# Supplementary Note: Single-Residue Changes in a Minibinder Against GDP-Mannose Pyrophosphatase

One tyrosine stands out in the patch of target surface considered here, because it is the only aromatic residue there. Around it lie acidic, small polar and greasy side chains, so a binder has to satisfy several kinds of chemistry at once. The target is a bacterial GDP-mannose pyrophosphatase, an enzyme that hydrolyses GDP-mannose. The binder is a minibinder of 67 residues.

Target sequence: MSEGDILKREPIYQGKVIEVAVESVELPDGSQVELEMVRHPGGAAAVALDEQERVCLLRQFRHAARGWIWELPAGRLDPGETPLSTARRELAEEAGLQADDWIDLGSLYSSPGIFNEVIHLWLGRGLTELPHAHEHGEVIEIHWMPLSQALDWCDDGTIRDGKTLVGLYRAGAYLRSQAEMLSEDPGC

Starting binder sequence: SSSEEEDEEVERKLAMLIEVIRAAGLSPKKFNLEYVRRRLRRARGNPDAMARVVGQVRHVIRRVAAQ

Folding the sequences together gives this model.
Amino acid sequence: MSEGDILKREPIYQGKVIEVAVESVELPDGSQVELEMVRHPGGAAAVALDEQERVCLLRQFRHAARGWIWELPAGRLDPGETPLSTARRELAEEAGLQADDWIDLGSLYSSPGIFNEVIHLWLGRGLTELPHAHEHGEVIEIHWMPLSQALDWCDDGTIRDGKTLVGLYRAGAYLRSQAEMLSEDPGC
Amino acid sequence: SSSEEEDEEVERKLAMLIEVIRAAGLSPKKFNLEYVRRRLRRARGNPDAMARVVGQVRHVIRRVAAQ
């Protein structure tokens, strides 16, 4: 048997963004289960880091969280977009920034027990402010802080959004790795 | 075996990255090649992880070359 074959799909809801269904599947061990599944086109997020190693974070009202939370600039993939194009577009739309260099920080599943959303993470460097940034509305605030402070907020629970935690931690890991890739020997 | 093939992949990627360093006008001695090899080994057998490590190393090469 192939892994995770869908034997039957019973649609429940077709929205503008998500599809919800009950799927009967055969698992790799041959067992059959019914799963409540949500399908989503996926998304991308940008860790925008300036030359002083300050990161751009949004303070954003989220109804699902019943409050204001800290997030990276992010959004869903539009039809035909790559994850990089999405990260670039969302950085421009939400933070008014463009970046010259983009580093792939991998991806994460949001909640794979029910949700097929994959969020792709990108580090953006070489930042420029866009001259005609759109109005951001009253429910999104743009903030800059040292990456070290943002990581402290990840550690102490101030930041709780999963993609933002993963993006910030992976950006920190990349910067440490970048430093380690260079020779320790000064005799060069 | 698949283990031997994965080890060969690591050395092939490392050799390619050394050539990228040289093509950028840089000395491989400026880079911690043992650290790079360790990163490549952690990614062996996983094409997405390998591509990310290679991309990250190439980005560092470009930044050093631009200095």

The tyrosine is Y174. It shares a helical face with S177, Q178, E180 and M181, which runs into the loop residues L182 and S183. Beside this face, strands contribute D101, I103, D104, L105 and G106. The starting binder met the site with the loop before its helix 2 (K30, F31, N32), with helix 2 (Y35, R39) and with helix 3 (R52, Q56, V57, H59, V60).

Structures and outcomes alike were computed, not measured, so every statement about binding below is a prediction. Each design made one change to the best binder so far, called the baseline, and a change was kept only if the result was predicted to be better.

## 1. Design Y35→K

In silico, Y35→K should lower affinity for the target. Y35, on the binder's helix 2, had made a hydrogen bond to the target's S177 and lain against S177, E180 and M181. The model placed K35 in no dependable contact with the target. Lysine's positive charge might have been expected to suit E180, but it probably did not make up for the lost aromatic ring. Y35 stayed in the baseline.

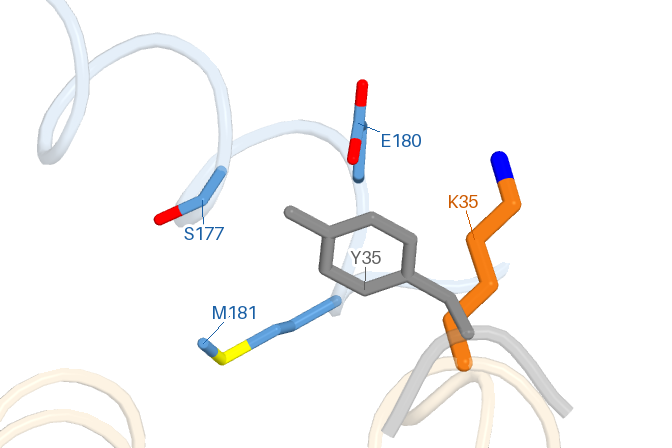
Close-up of Y35→K, with the old side chain in gray, the new one in orange and target residues S177, E180 and M181 in blue. Throughout, dashed lines are the polar contacts of just the one model drawn; the description keeps to bonds found in a majority of the models.

## 2. Design H59→F

Variant H59→F behaved as a compromised binder in the predictions. H59, on helix 3, had rested against the target's D101 and I103 and made a hydrogen bond to Y174. F59 still covered D101 and I103 and now touched Y174 as well, but its side chain cannot form a hydrogen bond. The loss of that polar link probably outweighed the added contact. H59 was retained.

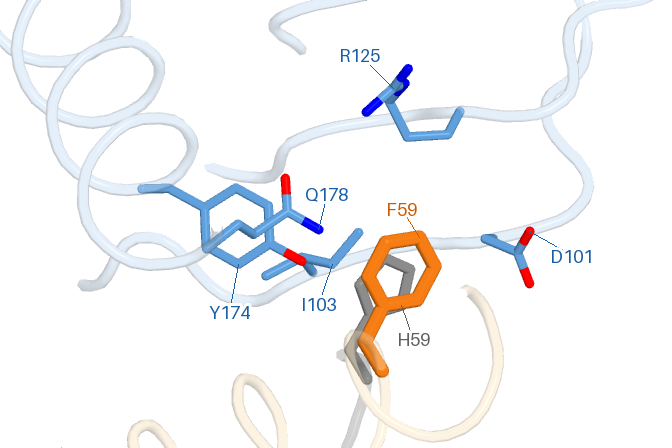
Close-up of H59→F with target residues D101, I103, R125, Y174 and Q178.

## 3. Design V57→K

Basically, V57→K was predicted to push binding nowhere. V57, on helix 3, had sat against the target's M181. K57 kept that contact and added a hydrogen bond to S177. Elsewhere, the binder's F31 and V36 gained contact with M181 and Q56 with I103, while the backbone hydrogen bond between K30 and S183 disappeared. Lysine's long carbon chain can cover a greasy neighbor while its charged end stays in polar surroundings, which may be why the swap was tolerated. Without a predicted gain, it was not carried forward.

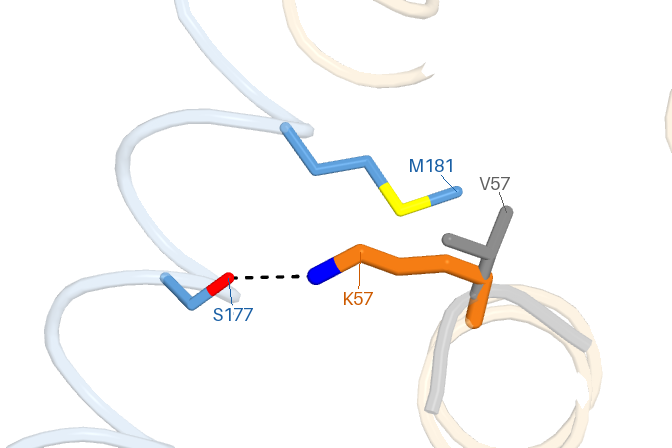
Close-up of V57→K with target residues S177 and M181.

## 4. Design Q56→H

In terms of predicted binding, Q56→H was an improvement over the baseline. Q56, on helix 3, had touched only the target's Y174. H56 kept that contact, reached I103 and made a hydrogen bond to the backbone of D104. V64 also gained contact with L182, and the K30 backbone bond to S183 was lost. Histidine is both aromatic and polar, which plausibly let it serve Y174, I103 and the D104 backbone together. H56 entered the baseline.

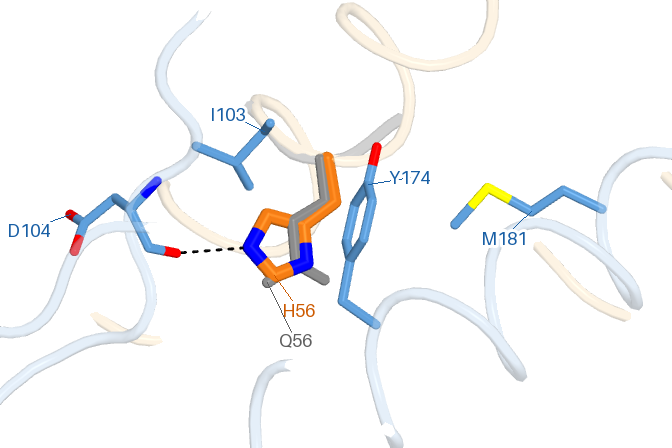
Close-up of Q56→H with target residues I103, D104, Y174 and M181.

## 5. Design R52→E

So, the R52→E variant versus the baseline: the variant was predicted to bind much more weakly. R52, on helix 3, had lain against the target's D104 and G106. E52 had no contact the model could place with confidence. The likely reason is charge, since the change put an acid where a base had faced the acidic D104. R52 was kept.

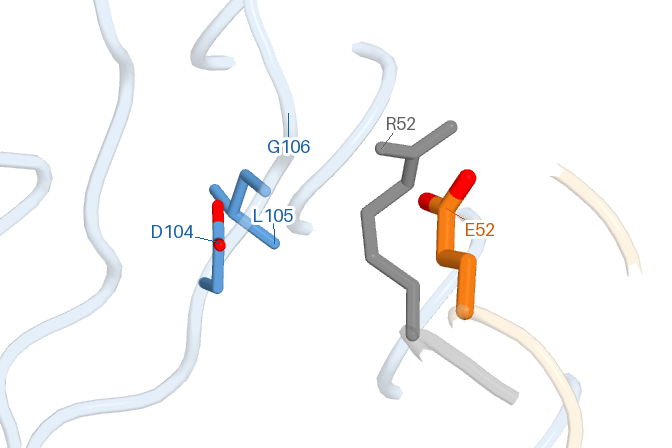
Close-up of R52→E with target residues D104, L105 and G106.

## 6. Design R52→K

Once R52→K was made, the interaction with the target was predicted to be severely undermined. K52 kept only a marginal contact with D104 and none with G106. H56 also let go of I103 and the D104 backbone, though it gained contact with M181. Lysine carries the same positive charge as arginine, so charge alone does not appear to be enough here; arginine's larger head group may matter too. R52 remained.

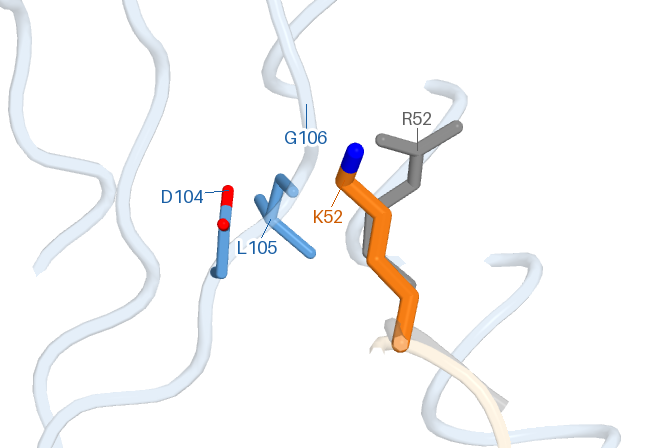
Close-up of R52→K with target residues D104, L105 and G106.

## 7. Design H59→L

In silico, H59→L should lower affinity for the target. In the baseline, H59 touched the target's D101, I103 and Y174 and made a hydrogen bond to Y174. L59 kept only I103. A salt bridge between the binder's R63 and the target's E51 was lost as well. Leucine can fill greasy space but cannot form a side-chain hydrogen bond, a shortcoming it shares with the phenylalanine tried earlier. H59 was retained.

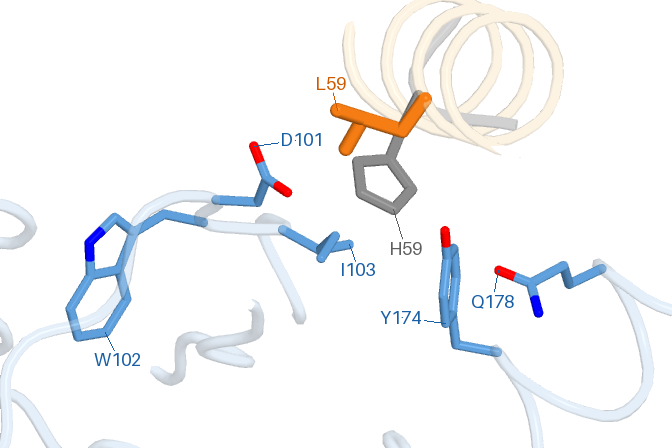
Close-up of H59→L with target residues D101, W102, I103, Y174 and Q178.

## 8. Design V60→L

Variant V60→L behaved as an improved binder in the predictions. V60, on helix 3, had rested against the target's Q178, M181 and L182, and L60 touched the same three residues. Leucine is larger than valine, so it may simply have filled that greasy area better. The binder's V36 gained contact with M181. The R63 salt bridge to E51 was lost here too, so that bridge does not seem decisive. L60 joined H56 in the baseline.

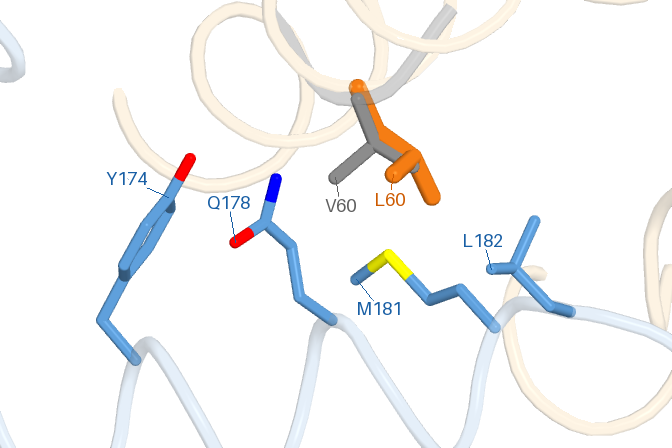
Close-up of V60→L with target residues Y174, Q178, M181 and L182.

## 9. Design H56→N

Basically, H56→N was predicted to push binding downward. N56 still touched the target's Y174, and its backbone made a hydrogen bond to Q178. The contact with I103 and the hydrogen bond to the D104 backbone were gone. So were R52's contacts with D104 and G106 and Y35's contact with S177. Asparagine is polar but smaller than histidine and has no ring, which probably left it unable to do both of histidine's jobs. H56 stayed.

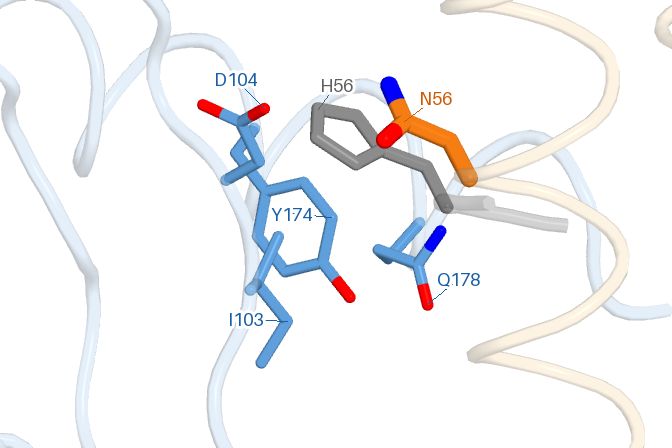
Close-up of H56→N with target residues I103, D104, Y174 and Q178.

## 10. Design H56→E

In terms of predicted binding, H56→E was a step backward from the baseline. The contacts changed just as they had with asparagine: Y174 and a backbone hydrogen bond to Q178 were present, while I103, the D104 backbone and R52's contacts with D104 and G106 were lost, along with Y35's contact with S177. Glutamate is not a small side chain, so size alone is a poor explanation. It lacks an aromatic ring, and its negative charge was probably unwelcome near D104. H56 was kept.

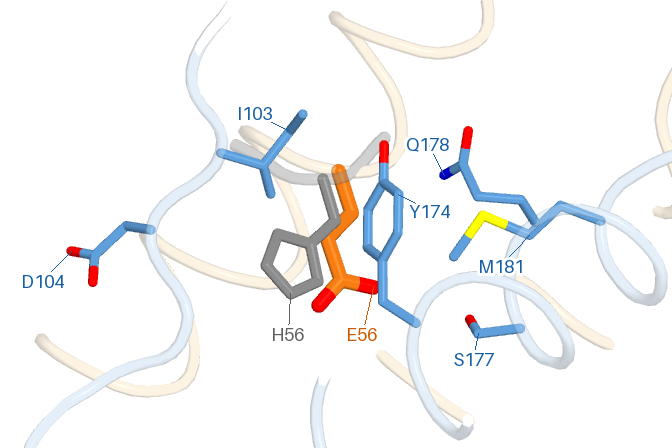
Close-up of H56→E with target residues I103, D104, Y174, S177, Q178 and M181.

## 11. Design Y35→E

So, the Y35→E variant versus the baseline: the variant was predicted to bind tighter. Y35 had lain against the target's S177, E180 and M181. E35 kept E180 and M181, although this set two negative charges near each other. Meanwhile the binder's R39, also on helix 2, exchanged its hydrogen bond to S177 for contact with that residue and formed a salt bridge with E180. That new bridge may have offset the repulsion, but the contacts do not fully explain the gain. E35 entered the baseline beside H56 and L60.

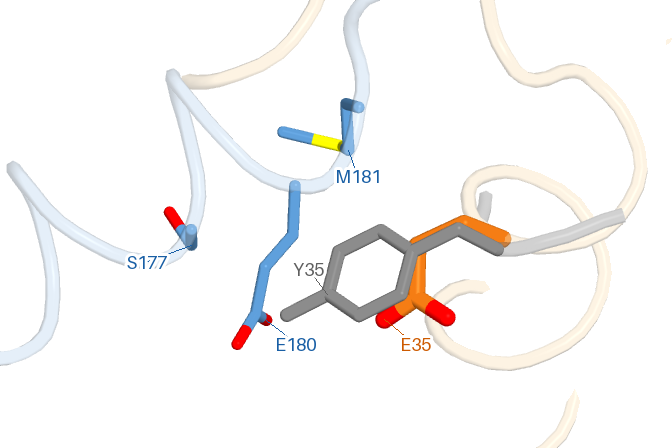
Close-up of Y35→E with target residues S177, E180 and M181.

## 12. Design E35→F

Once E35→F was made, the interaction with the target was predicted to be undermined. F35 touched S177, E180 and M181, more of the target than E35 had. However, R39 lost its salt bridge with E180 and its contacts with S177 and M181, regaining only a hydrogen bond to S177. Phenylalanine removed the like-charge clash, yet the prediction still worsened, perhaps because R39's charge pairing was worth more. E35 stayed.

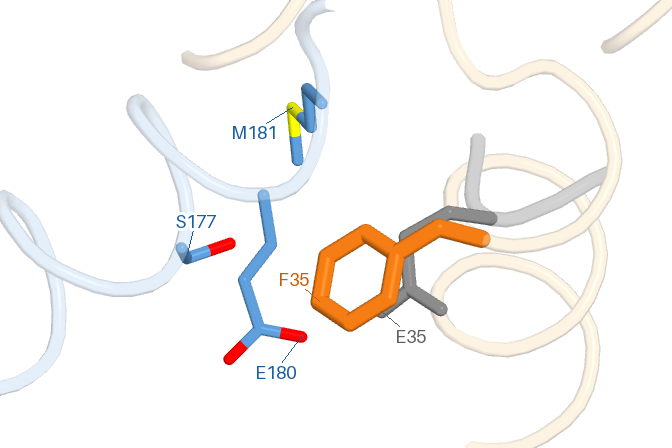
Close-up of E35→F with target residues S177, E180 and M181.

## 13. Design H56→D

In silico, H56→D should lower affinity for the target. D56 kept the contact with Y174 and the backbone hydrogen bond to Q178, both already present in the baseline. It lost I103 and the D104 backbone, and R52 again came away from D104 and G106. Aspartate is short, has no ring and adds negative charge close to D104, any of which could have contributed. H56 was retained.

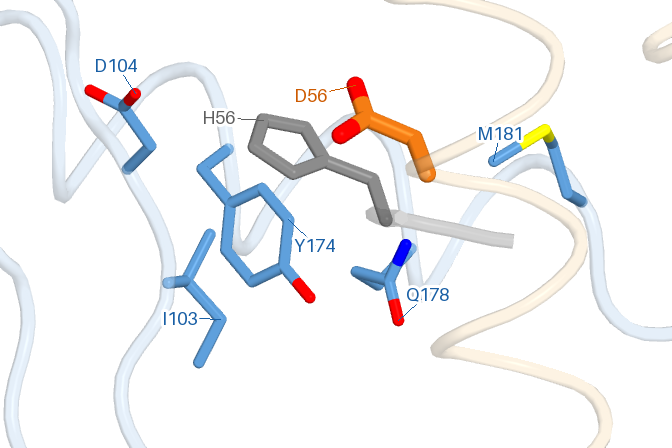
Close-up of H56→D with target residues I103, D104, Y174, Q178 and M181.

## 14. Design R52→E, on the updated baseline

Variant R52→E behaved as a compromised binder in the predictions. This repeated an earlier change, now alongside L60 and E35. E52 again held no steady contact with the target, and H56 lost I103 and the D104 backbone. R39 gained a hydrogen bond to S177 and R62 a salt bridge with D101, but R63 came close to the target's R125, which has the same charge. An acid facing D104 remains the simplest explanation. R52 was kept.

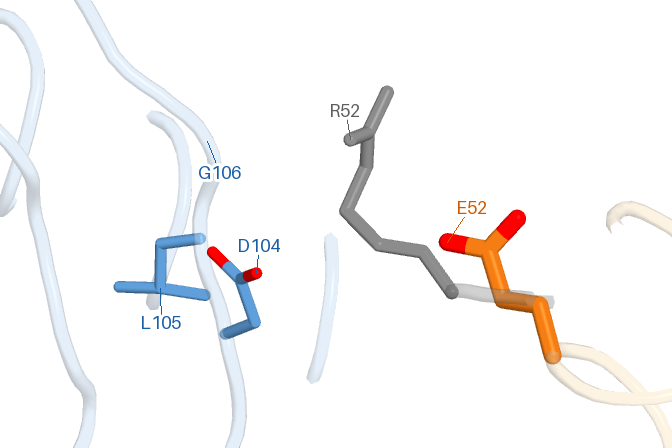
Close-up of R52→E on the updated baseline with target residues D104, L105 and G106.

## 15. Design F31→M

Basically, F31→M was predicted to push binding downward. F31, in the loop before helix 2, had covered the target's L182 while its backbone made a hydrogen bond to S183. M31 kept the backbone bond but lost L182. Methionine is greasy too, so hydrophobic character alone did not seem sufficient; the bulk of an aromatic ring probably helped. F31 stayed.

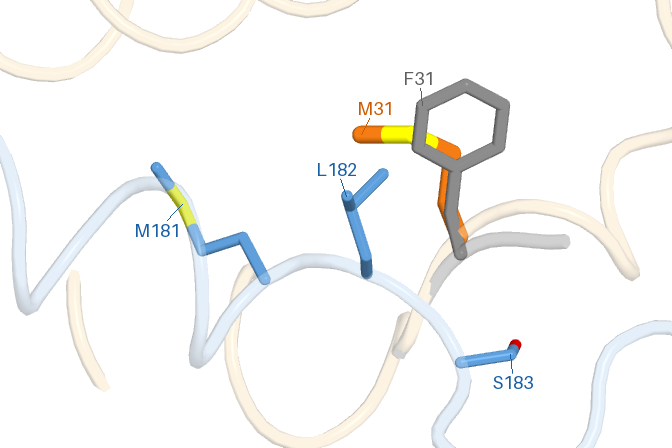
Close-up of F31→M with target residues M181, L182 and S183.

## 16. Design H56→S

In terms of predicted binding, H56→S was a large step backward from the baseline. S56 kept Y174 and the backbone hydrogen bond to Q178, but I103, the D104 backbone and both R52 contacts were lost. Those were the same losses seen with aspartate, so the contacts do not show why this result was worse. Serine's very small side chain may have left more space unfilled. H56 was retained.

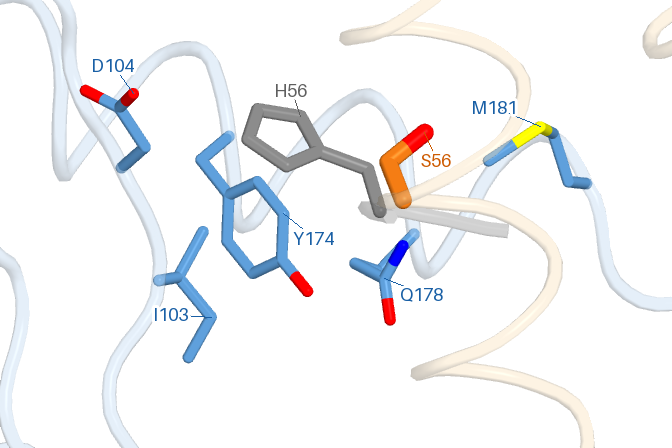
Close-up of H56→S with target residues I103, D104, Y174, Q178 and M181.

## 17. Design F31→R

So, the F31→R variant versus the baseline: the variant was predicted to bind much more weakly. R31 had no reliably placed contact, so both the cover over L182 and the backbone hydrogen bond to S183 were lost from the model. A charged side chain is a poor partner for greasy L182, which is the likely reason. F31 was kept.

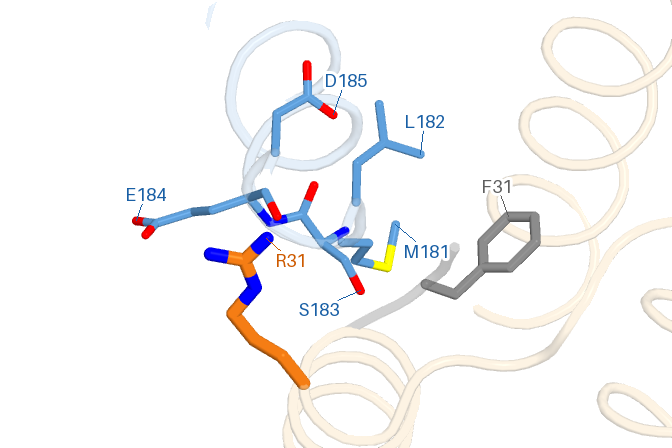
Close-up of F31→R, with the variant laid onto the earlier design's pose and target residues M181, L182, S183, E184 and D185.

## The final design

The best design overall combined Q56→H, V60→L and Y35→E, and it was predicted to be far better than the starting binder.

Final binder sequence: SSSEEEDEEVERKLAMLIEVIRAAGLSPKKFNLEEVRRRLRRARGNPDAMARVVGHVRHLIRRVAAQ

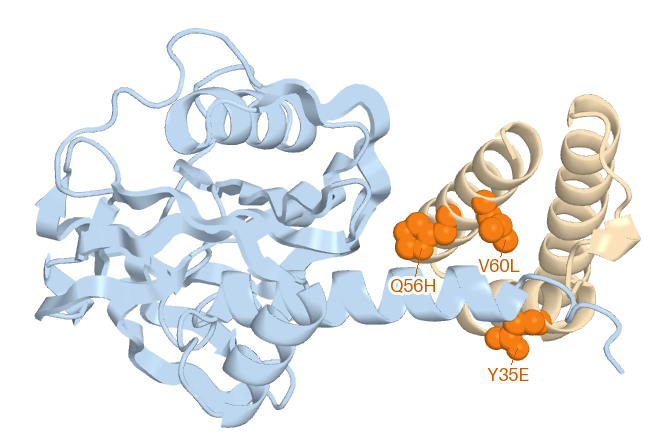
The whole final complex, with the target in pale blue, the binder in pale orange and the side chains that differ from the start as orange spheres.

## What this target wants from a binder

The predictions favor an aromatic, polar side chain at binder position 56. Histidine there touched Y174 and I103 and bonded to the D104 backbone. Glutamine, asparagine, glutamate, aspartate and serine all ranked below it, and none of them has a ring.

Position 52 calls for arginine against D104 and G106. Glutamate was unfavorable in two backgrounds, and lysine showed that keeping the positive charge was not enough. Position 59 favors histidine, which can both touch its neighbors and bond to Y174; greasy phenylalanine and leucine each fell short.

Around M181 and L182 the binder needs greasy cover. Leucine was preferred to valine at position 60, and phenylalanine in the loop at position 31 was preferred to methionine and, by a wider margin, to arginine. Position 57 was more forgiving, accepting valine or lysine about equally.

Position 35 is the least intuitive. Glutamate was favored over tyrosine and phenylalanine despite sitting near E180, perhaps because R39 then paired with that acid. Lysine also fell short there, though it was tried only on the starting binder. It is therefore worth judging this position together with R39.

What the predictions advise against is acid facing D104, loss of the polar link to Y174, and charge over L182.